# Fitting an antibody to the strands of a cupin domain

Exposed strands pose an awkward chemical problem. Aromatic rings, charged side chains and backbone groups lie close together, so a binder must cover the oily patches without leaving polar groups buried and unpaired. Here that surface belonged to an (S)-ureidoglycine aminohydrolase cupin domain-containing protein from Pseudomonadota, and the binder was an antibody Fv.

Target sequence: MTQIIVDHNPSEEKLKQLGVSSWSIWDCAPSKFPLNFDSATESAYVLEGEIHVTPQGGETVVIKAGDFVVFPKGLKSNWEVTKQLKKHYKHS

Starting binder: VH: QVQLKESGPGILQPSQTLSLTCSFSGFSFSEIGAGASWIRQPSGKGLEWLAHISQDDDKYYNPSLKSRLKISKDTSNNQVFLKITSVDTADTATYYCVQLYRNYWGQGTSVTVSS VL: DIVLTQSPGSLAVSLGQRATISCRASESLYDDGSDWLHWYQQKPGQPPKLLIYRASDRASGIPDRFSGSGSRTDFTLTINPVEADDVATYYCQQFDELPITFGAGTKLEIK

Predicted complex (target, then binder):
């Protein structure tokens, strides 16, 4: 299943249980690029900014600061970073 | 702190292959995320995008130069490479390694192709 | 390939006056509610510095005397008022499609 999963209001308890604060940080300037998840699933918590992610053959998903998101392995997508992005992330 | 540093031969002669190395520091290669690109700028002239490699090894080339370009990476050493075959004086430029989509630029390395 | 045409190639502006730089794209850069046109400032011996993204939004730390406007194919960078530190070459760049392309640049001088 290559569907993007977004939790727009993750609880602080859930984030603490996942250990999100210990995950790596990634940042990205406003830009457009393809991004494929060929090697691993990515879980992310967005600290700042906004992205519009469009799966190949699918509908655009808007992900903003405060959202928790899962990009499944096998996802082919196009990213549009509309505001300077900062996120925690982990690959599995 | 993110840093990108280019290295190259400085000077080479026509018909040779230009080999460029970009070394990243301040993060692991798995955090390169949006990939890495090469951009060049002849002295006193504009910027020309050459190639891009994604984290997952997808490769994109400037169509006007594609037959002469090869981009690759070495994940274990946090490096990205560019080769340009059959150089001539038109390839004289400063070459930048960039994470363009993340807006991180190297300082550039000067390459002169002299006859 | 999307061609970006900048004008003028160079300009000289008195301190405190307005500088206006144009960038015209061969195809519309509008996609998903944004115009994917960026402006960079470059000083000699340095890599380009991002000033404006998505036609009109200032990058972090860029003073509001730098502004961008326009949409689709016609874009403008305005510097008002011009200060001595603004002597540089300015480039537009599109992120709408590959290959990534840049304008030829506009050199700004103080007269």
């Amino acid at each position: 299943m290559t569907q993007i999963i977004v939790d727009h209001n993750p609880s602080e308890e859930k984030l603490k249980q996942l250990g999100v604060s210990s995950w790596s940080i990634w940042d990205c300037a406003p830009s457009k690029f393809p991004l494929n998840f060929d090697s691993a699933t990515e879980s992310a918590y967005v600290l700042e900014g906004e992205i519009h992610v469009t799966p190949q053959g699918g509908e655009t998903v808007v992900i903003k600061a405060g959202d928790f998101v899962v990009f499944p392995k096998g996802l082919k997508s196009n990213w549009e970073v509309t505001k300077q992005l900062k996120k925690h992330y982990k690959h599995s | 702190q993110v840093q990108l540093k280019e290295s190259g031969p400085g000077i080479l002669q026509p018909s040779q292959t230009l080999s460029l190395t970009c070394s990243f520091s301040g993060f692991s290669f798995s955090e390169i995320g949006a990939g890495a690109s090469w951009i060049r700028q002849p002295s006193g002239k504009g910027l020309e995008w050459l190639a891009h490699i994604s984290q997952d090894d997808d490769k994109y080339y400037n169509p006007s130069l594609k037959s002469r370009l090869k981009i690759s990476k070495d994940t274990s050493n946090n490096q990205v490479f560019l080769k340009i075959t059959s150089v001539d004086t038109a390839d004289t430029a400063t070459y930048y390694c960039v994470q363009l989509y993340r807006n991180y630029w190297g300082q550039g390395t000067s390459v002169t192709v002299s006859s | 390939d999307i061609v970006l045409t900048q004008s003028p190639g160079s300009l000289a502006v008195s301190l405190g006056q307005r500088a206006t730089i144009s960038c015209r794209a061969s195809e519309s850069l509008y996609d998903d509610g944004s115009d994917w046109l960026h402006w960079y400032q470059q000083k000699p011996g340095q890599p380009p510095k991002l000033l404006i993204y998505r036609a009109s939004d200032r990058a972090s730390g860029i003073p509001d005397r730098f502004s961008g406007s326009g949409s689709r194919t016609d874009f403008t960078l305005t510097i008002n008022p011009v200060e001595a530190d603004d002597v540089a070459t300015y480039y537009c760049q599109q992120f709408d499609e590959l290959p990534i392309t840049f304008g030829a640049g506009t050199k700004l001088e103080i007269k």

All structures and binding changes here were computed, not measured. Residues are numbered sequentially along each chain, not by an antibody scheme. Each trial modified the parent sequence, meaning the best design so far, and its substitutions were carried forward only if the prediction improved.

## Around the target's Trp26

Trial 1 put leucine in place of heavy-chain Ala34 and phenylalanine in place of light-chain Ala59. Predicted binding improved, and both were kept. In CDR-H1, alanine had only grazed the target's Trp26, whereas leucine lay against Trp26 and Phe33. The framework phenylalanine reached the target's Gln84. Either larger side chain may have helped offset contacts lost with the target's Asp38, Ser39 and Tyr89.

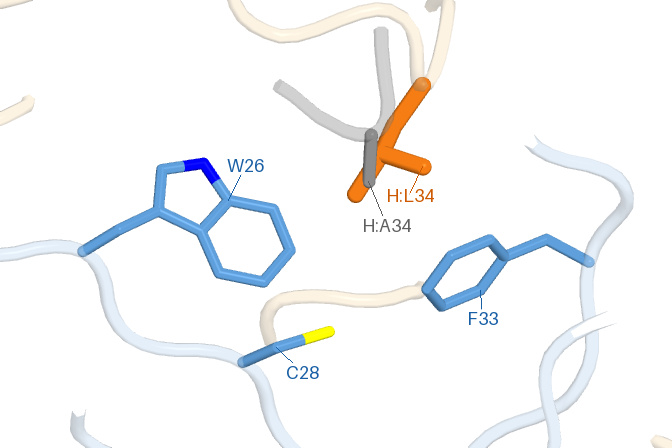
Leucine (orange) in place of heavy-chain Ala34 (gray), with the target's Trp26, Cys28 and Phe33 in blue. These views use one predicted model apiece and draw its polar contacts as dashes; only those that persist from model to model count as bonds in the text.

Trial 2, with tyrosine in place of heavy-chain Ile32 and isoleucine in place of heavy-chain Tyr60, was computed to be favorable and became the parent sequence. Ile32 had touched only the target's Trp26. Tyrosine also reached Glu42, Lys87 and His91, hydrogen-bonding to Lys87. A ring tipped with a hydroxyl plausibly suited this mixed patch. Position 60 made no lasting contact before or after, though its contribution was not isolated.

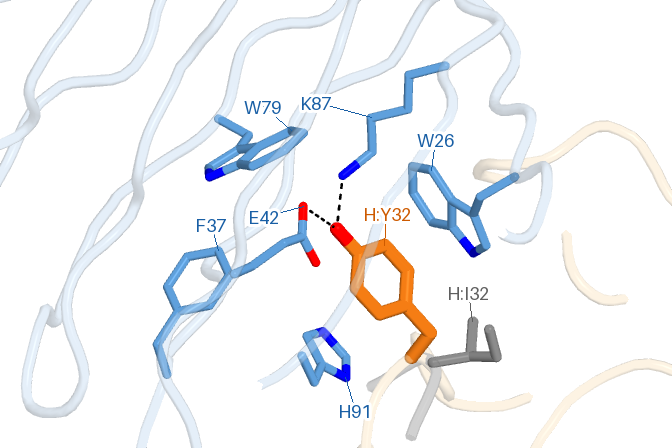
Tyrosine in place of heavy-chain Ile32, with the target's Trp26, Glu42, Lys87 and His91.

With leucine in place of heavy-chain Tyr32 and isoleucine in place of light-chain Phe95, the modelled interface deteriorated sharply in trial 3. Leucine contacted the target's Trp26, Tyr89 and His91 but gave up Glu42 and Lys87, a possible source of the penalty. Position 95 still rested on the target's Ser31.

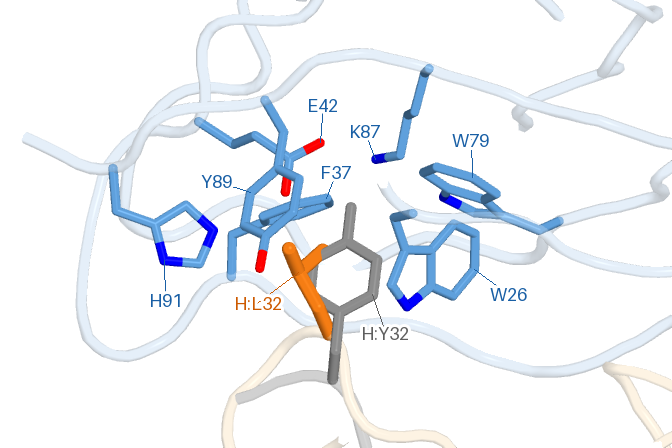
Leucine in place of heavy-chain Tyr32, with the target's Trp26, Glu42, Lys87 and Tyr89.

## CDR-H3 and the light-chain loops

Trial 4 introduced threonine in place of heavy-chain Tyr101 and glycine in place of heavy-chain Arg102. Predicted binding was greatly reduced. Tyrosine had covered the target's Ser31 and Phe33, while arginine had lain across Trp26 and Cys28 and formed a salt bridge with Asp27. The variant could not be positioned reliably, but such small residues probably could not replace those contacts.

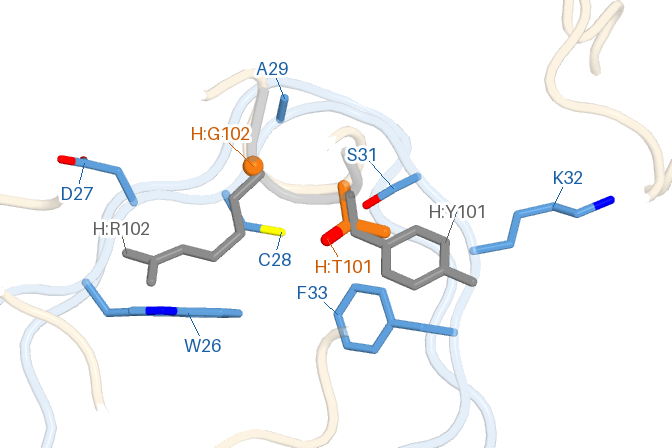
Threonine and glycine in place of heavy-chain Tyr101 and Arg102, with the target's Trp26, Asp27 and Phe33.

Trial 5 combined aspartate in place of heavy-chain Ser54, asparagine in place of light-chain Asp32 and leucine in place of light-chain Ile100. The set was predicted to be advantageous and was retained. Asp32 had hydrogen-bonded to the target's His52 but sat beside the negative Glu80. Neutral asparagine bonded to Glu80 instead, plausibly relieving repulsion. The other two positions lacked stable contacts but may have contributed indirectly.

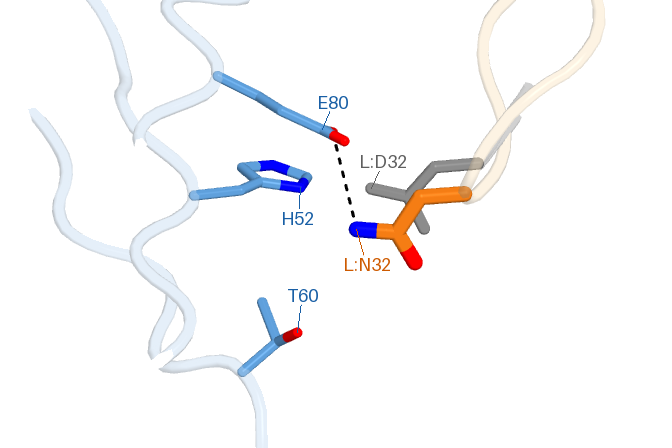
Asparagine in place of light-chain Asp32, with the target's His52, Thr60 and Glu80.

In trial 6, tryptophan in place of heavy-chain Tyr101 and histidine in place of light-chain Tyr53 were together computed to be highly unfavorable. Tyr101 had fitted against the target's Ser31, Lys32 and Phe33, and Tyr53 against its Pro30 and Lys83. A bulkier ring may have disturbed Tyr101's backbone hydrogen bonds, but no dependable structure emerged.

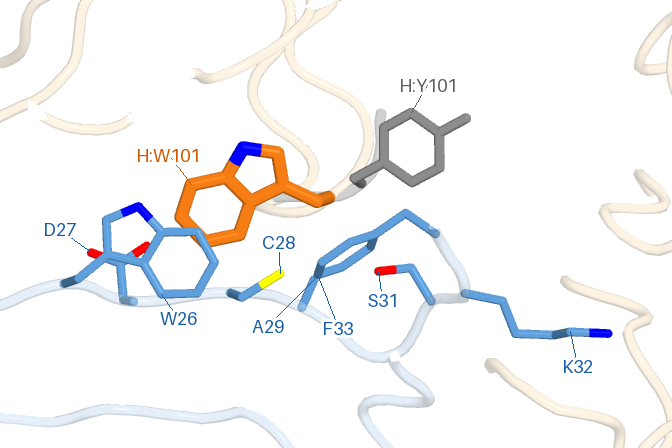
Tryptophan in place of heavy-chain Tyr101, overlaid on the earlier pose with the target's Ala29, Ser31 and Phe33.

Trial 7 put leucine in place of both heavy-chain Arg102 and light-chain Phe95, and was predicted to be severely damaging. The binding geometry was uncertain. Leucine could offer hydrocarbon surface, but neither arginine's charge nor its side-chain hydrogen bond to the backbone of the target's Asp27.

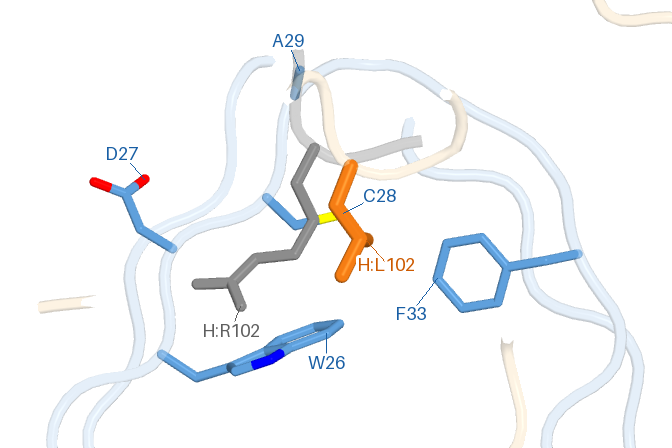
Leucine in place of heavy-chain Arg102, with the target's Trp26, Asp27 and Cys28.

## Beside the target's Lys32

Trial 8 used isoleucine in place of heavy-chain Leu100, valine in place of light-chain Leu29 and asparagine in place of light-chain Phe95. Predicted binding was essentially unchanged, so none was kept. Of the three, only position 95 engaged the target, where asparagine retained Ser31 and added a hydrogen bond to the Lys32 backbone. Losses elsewhere, including heavy-chain Tyr32's bond to the target's Glu42, may have cancelled that gain.

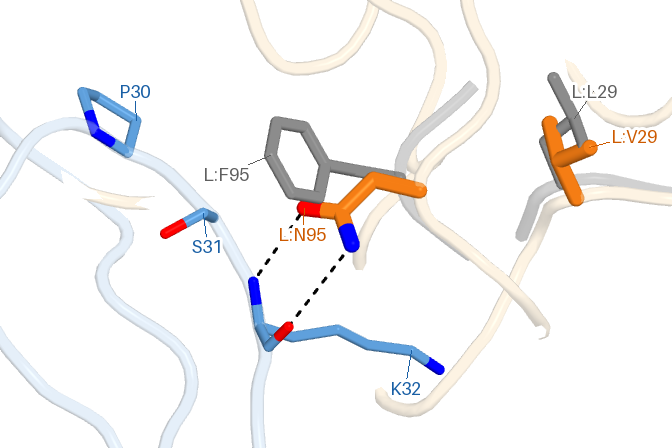
Asparagine and valine in place of light-chain Phe95 and Leu29, with the target's Pro30, Ser31 and Lys32.

Glycine in place of both heavy-chain Gln55 and light-chain Ser34, with leucine in place of light-chain Asp96, was predicted to be tolerated in trial 9, without displacing the parent sequence. Position 96 lost its salt bridge and hydrogen bond to the target's Lys32. The contacts did not explain why this cost so little, although light-chain Asp31 still paired with that lysine.

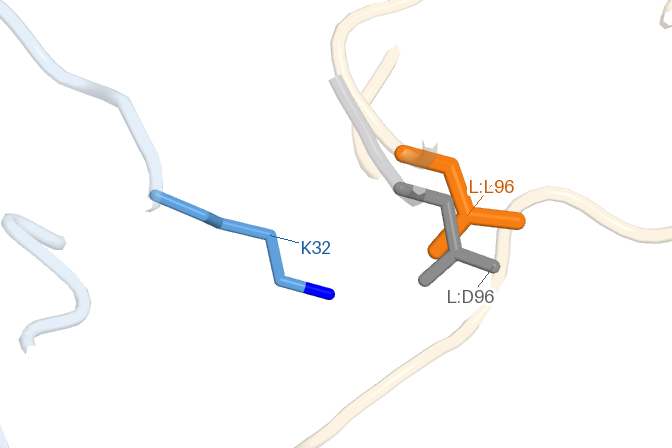
Leucine in place of light-chain Asp96, with the target's Lys32.

## Across both chains

Trial 10 brought phenylalanine in place of heavy-chain Leu34, tyrosine in place of heavy-chain Arg102 and glutamate in place of light-chain Arg54. The modelled interface deteriorated greatly, leaving no trustworthy arrangement. Tyrosine could not reproduce the salt bridge to the target's Asp27, nor glutamate donate arginine's hydrogen bond to the target's Thr82 backbone. Crowding at position 34 was also possible.

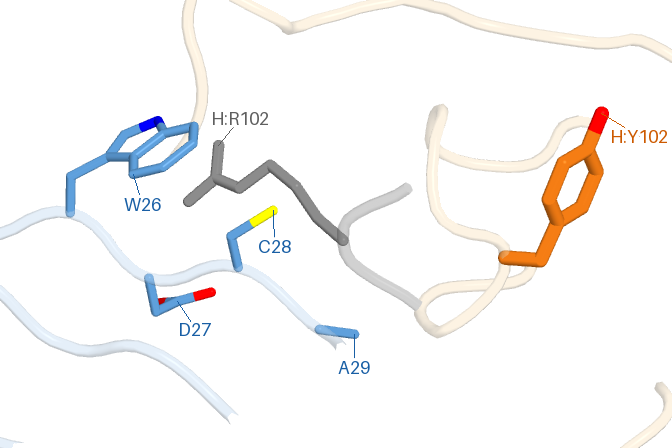
Tyrosine in place of heavy-chain Arg102, overlaid on the earlier pose with the target's Trp26, Asp27 and Cys28.

Trial 11 put leucine in place of both heavy-chain Tyr32 and light-chain Phe59, and methionine in place of heavy-chain Tyr104. Predicted binding was reduced. All three loosened their hold on the target: position 32 lost its bonds to Glu42 and Lys87 and merely brushed Trp26, position 59 scarcely reached Gln84, and position 104 lost its hydrogen bond to Asp27.

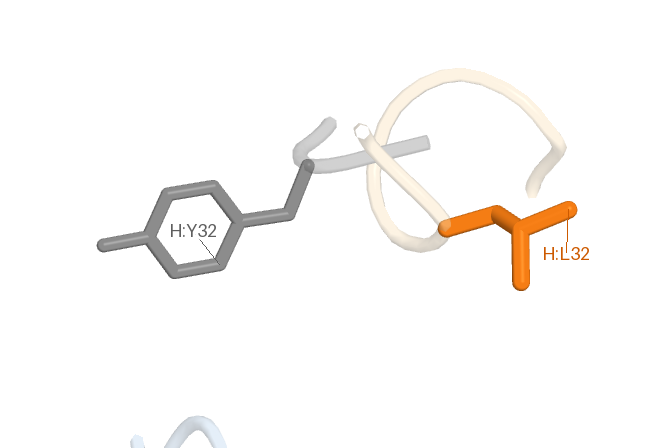
Leucine in place of heavy-chain Tyr32, with the old binder overlaid on the new pose.

In trial 12, leucine in place of heavy-chain Tyr32 came with valine in place of light-chain Ser34 and serine in place of light-chain Tyr53. This was computed to be unfavorable. Leucine kept only the target's Trp26, serine kept Pro30 but lost Lys83, and light-chain Asn32 parted from the target's Glu80. Every Leu32 variant had fared worse, suggesting that tyrosine mattered, though it was never replaced alone.

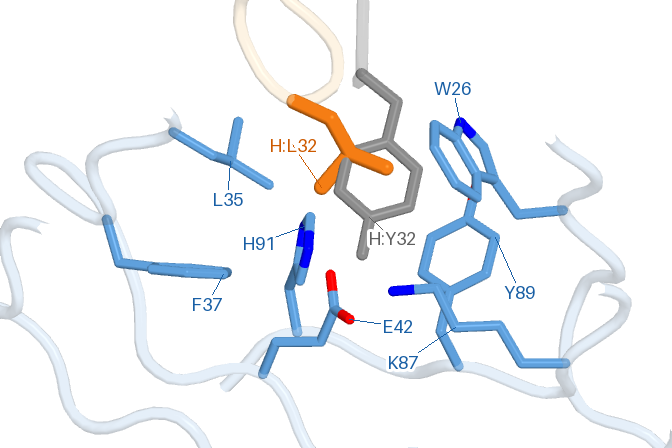
Leucine in place of heavy-chain Tyr32, with the target's Trp26, Leu35, Glu42 and Lys87.

## Polar contacts and their surroundings

Trial 13 paired lysine in place of heavy-chain Tyr104 with histidine in place of light-chain Asp31, and predicted binding was sharply reduced. Despite its complementary charge, lysine hardly touched the target's Asp27, to which tyrosine had hydrogen-bonded. Histidine gained a bond to the target's Glu80 but surrendered the salt bridge with Lys32. Either loss may have outweighed that gain.

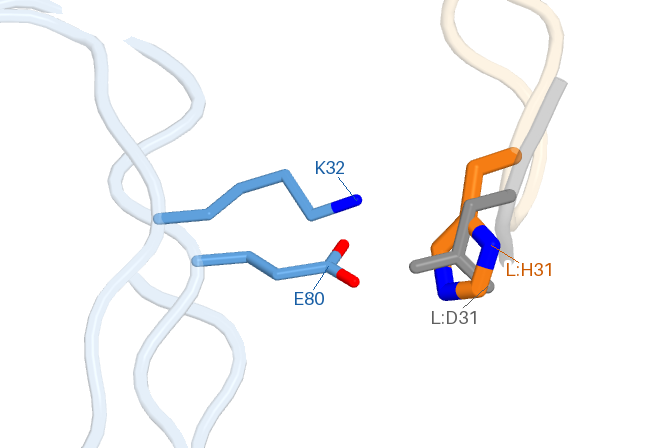
Histidine in place of light-chain Asp31, with the target's Lys32 and Glu80.

Trial 14 made three heavy-chain substitutions: glycine in place of Ala36, glycine in place of Gln55 and isoleucine in place of Leu100. The modelled interface improved, and all were carried forward. None steadily touched the target before or after, so direct contacts offered no explanation. Heavy-chain Glu31 gained a hydrogen bond to the target's Trp26, perhaps reflecting a loop adjustment.

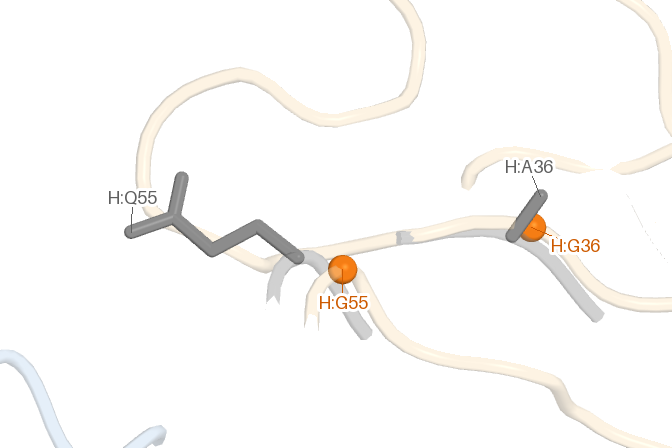
Glycines in place of heavy-chain Ala36 and Gln55.

Trial 15, with valine in place of heavy-chain Tyr104 and leucine in place of both light-chain Asp31 and Asp57, was predicted to be very damaging. No reliable complex emerged. Asp57 had only skimmed the target's Thr82, so the likelier cost was removing polar partners of the target's Asp27 and Lys32.

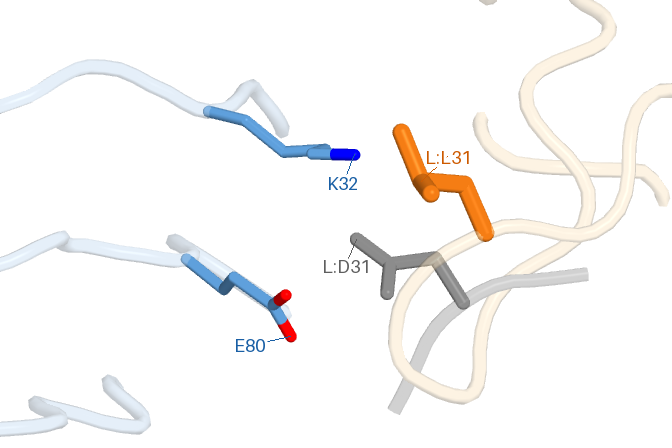
Leucine in place of light-chain Asp31, overlaid on the earlier pose with the target's Lys32 and Glu80.

Trial 16 placed phenylalanine in place of heavy-chain Tyr104, serine in place of light-chain Asn32 and tyrosine in place of light-chain Arg54. It was computed to be strongly unfavorable, with an uncertain orientation. The original residues had hydrogen-bonded to the target's Asp27, Glu80 and Thr82, respectively. Phenylalanine lacked the necessary hydroxyl, and the other replacements may have had the wrong reach.

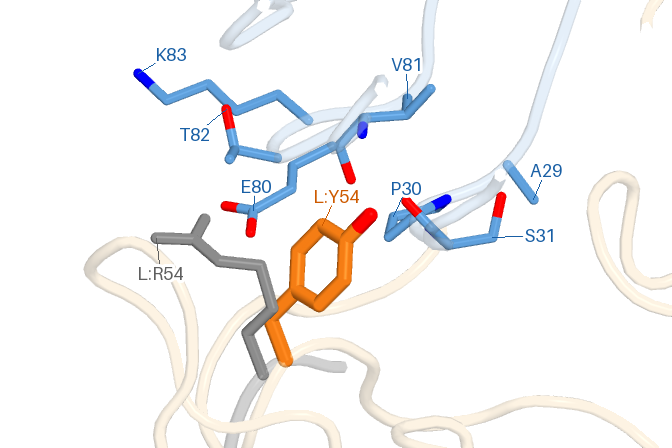
Tyrosine in place of light-chain Arg54, overlaid on the earlier pose with the target's Pro30, Glu80 and Thr82.

## The whole interface

The best design came from trial 14 and also carried the substitutions of trials 1, 2 and 5. Its interface was confidently modelled, and its predicted binding was far better than at the start.

Final binder: VH: QVQLKESGPGILQPSQTLSLTCSFSGFSFSEYGLGGSWIRQPSGKGLEWLAHIDGDDDKIYNPSLKSRLKISKDTSNNQVFLKITSVDTADTATYYCVQIYRNYWGQGTSVTVSS VL: DIVLTQSPGSLAVSLGQRATISCRASESLYDNGSDWLHWYQQKPGQPPKLLIYRASDRFSGIPDRFSGSGSRTDFTLTINPVEADDVATYYCQQFDELPLTFGAGTKLEIK

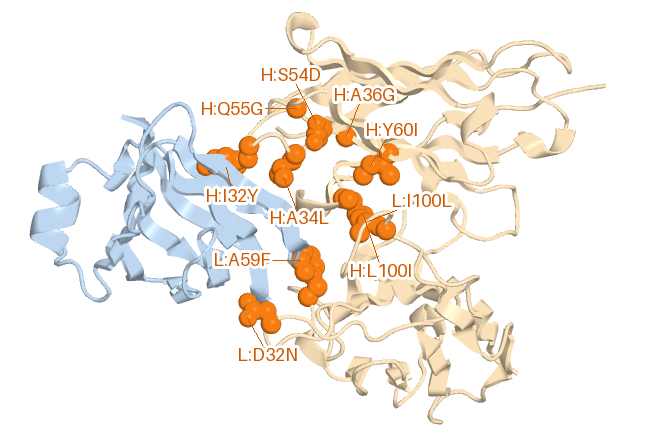
The final complex, with the target pale blue, the binder pale orange and side chains changed from the start as orange spheres.

Because substitutions came in groups, preferences at single positions remain inferences. On the heavy chain, the predictions favor a hydrophobic Leu34 against the target's Trp26 and Phe33, and Tyr32, whose ring and hydroxyl link the target's Trp26, Glu42 and Lys87. They also favor an aromatic Tyr101 over the target's Ser31 and Phe33, with a positive Arg102 and a hydrogen-bonding Tyr104 at its Asp27.

On the light chain, they favor an acidic Asp31 for the target's Lys32, a neutral Asn32 beside its Glu80, and Arg54 as a donor to its Thr82 backbone. Rings at light-chain positions 53 and 59 cover the target's Pro30, Lys83 and Gln84, while light-chain Asp96 appears more negotiable. The predictions argue against resizing heavy-chain Tyr101, replacing heavy-chain Arg102, or trading the polar groups of heavy-chain Tyr32, heavy-chain Tyr104 and light-chain Asp31 for purely hydrophobic side chains.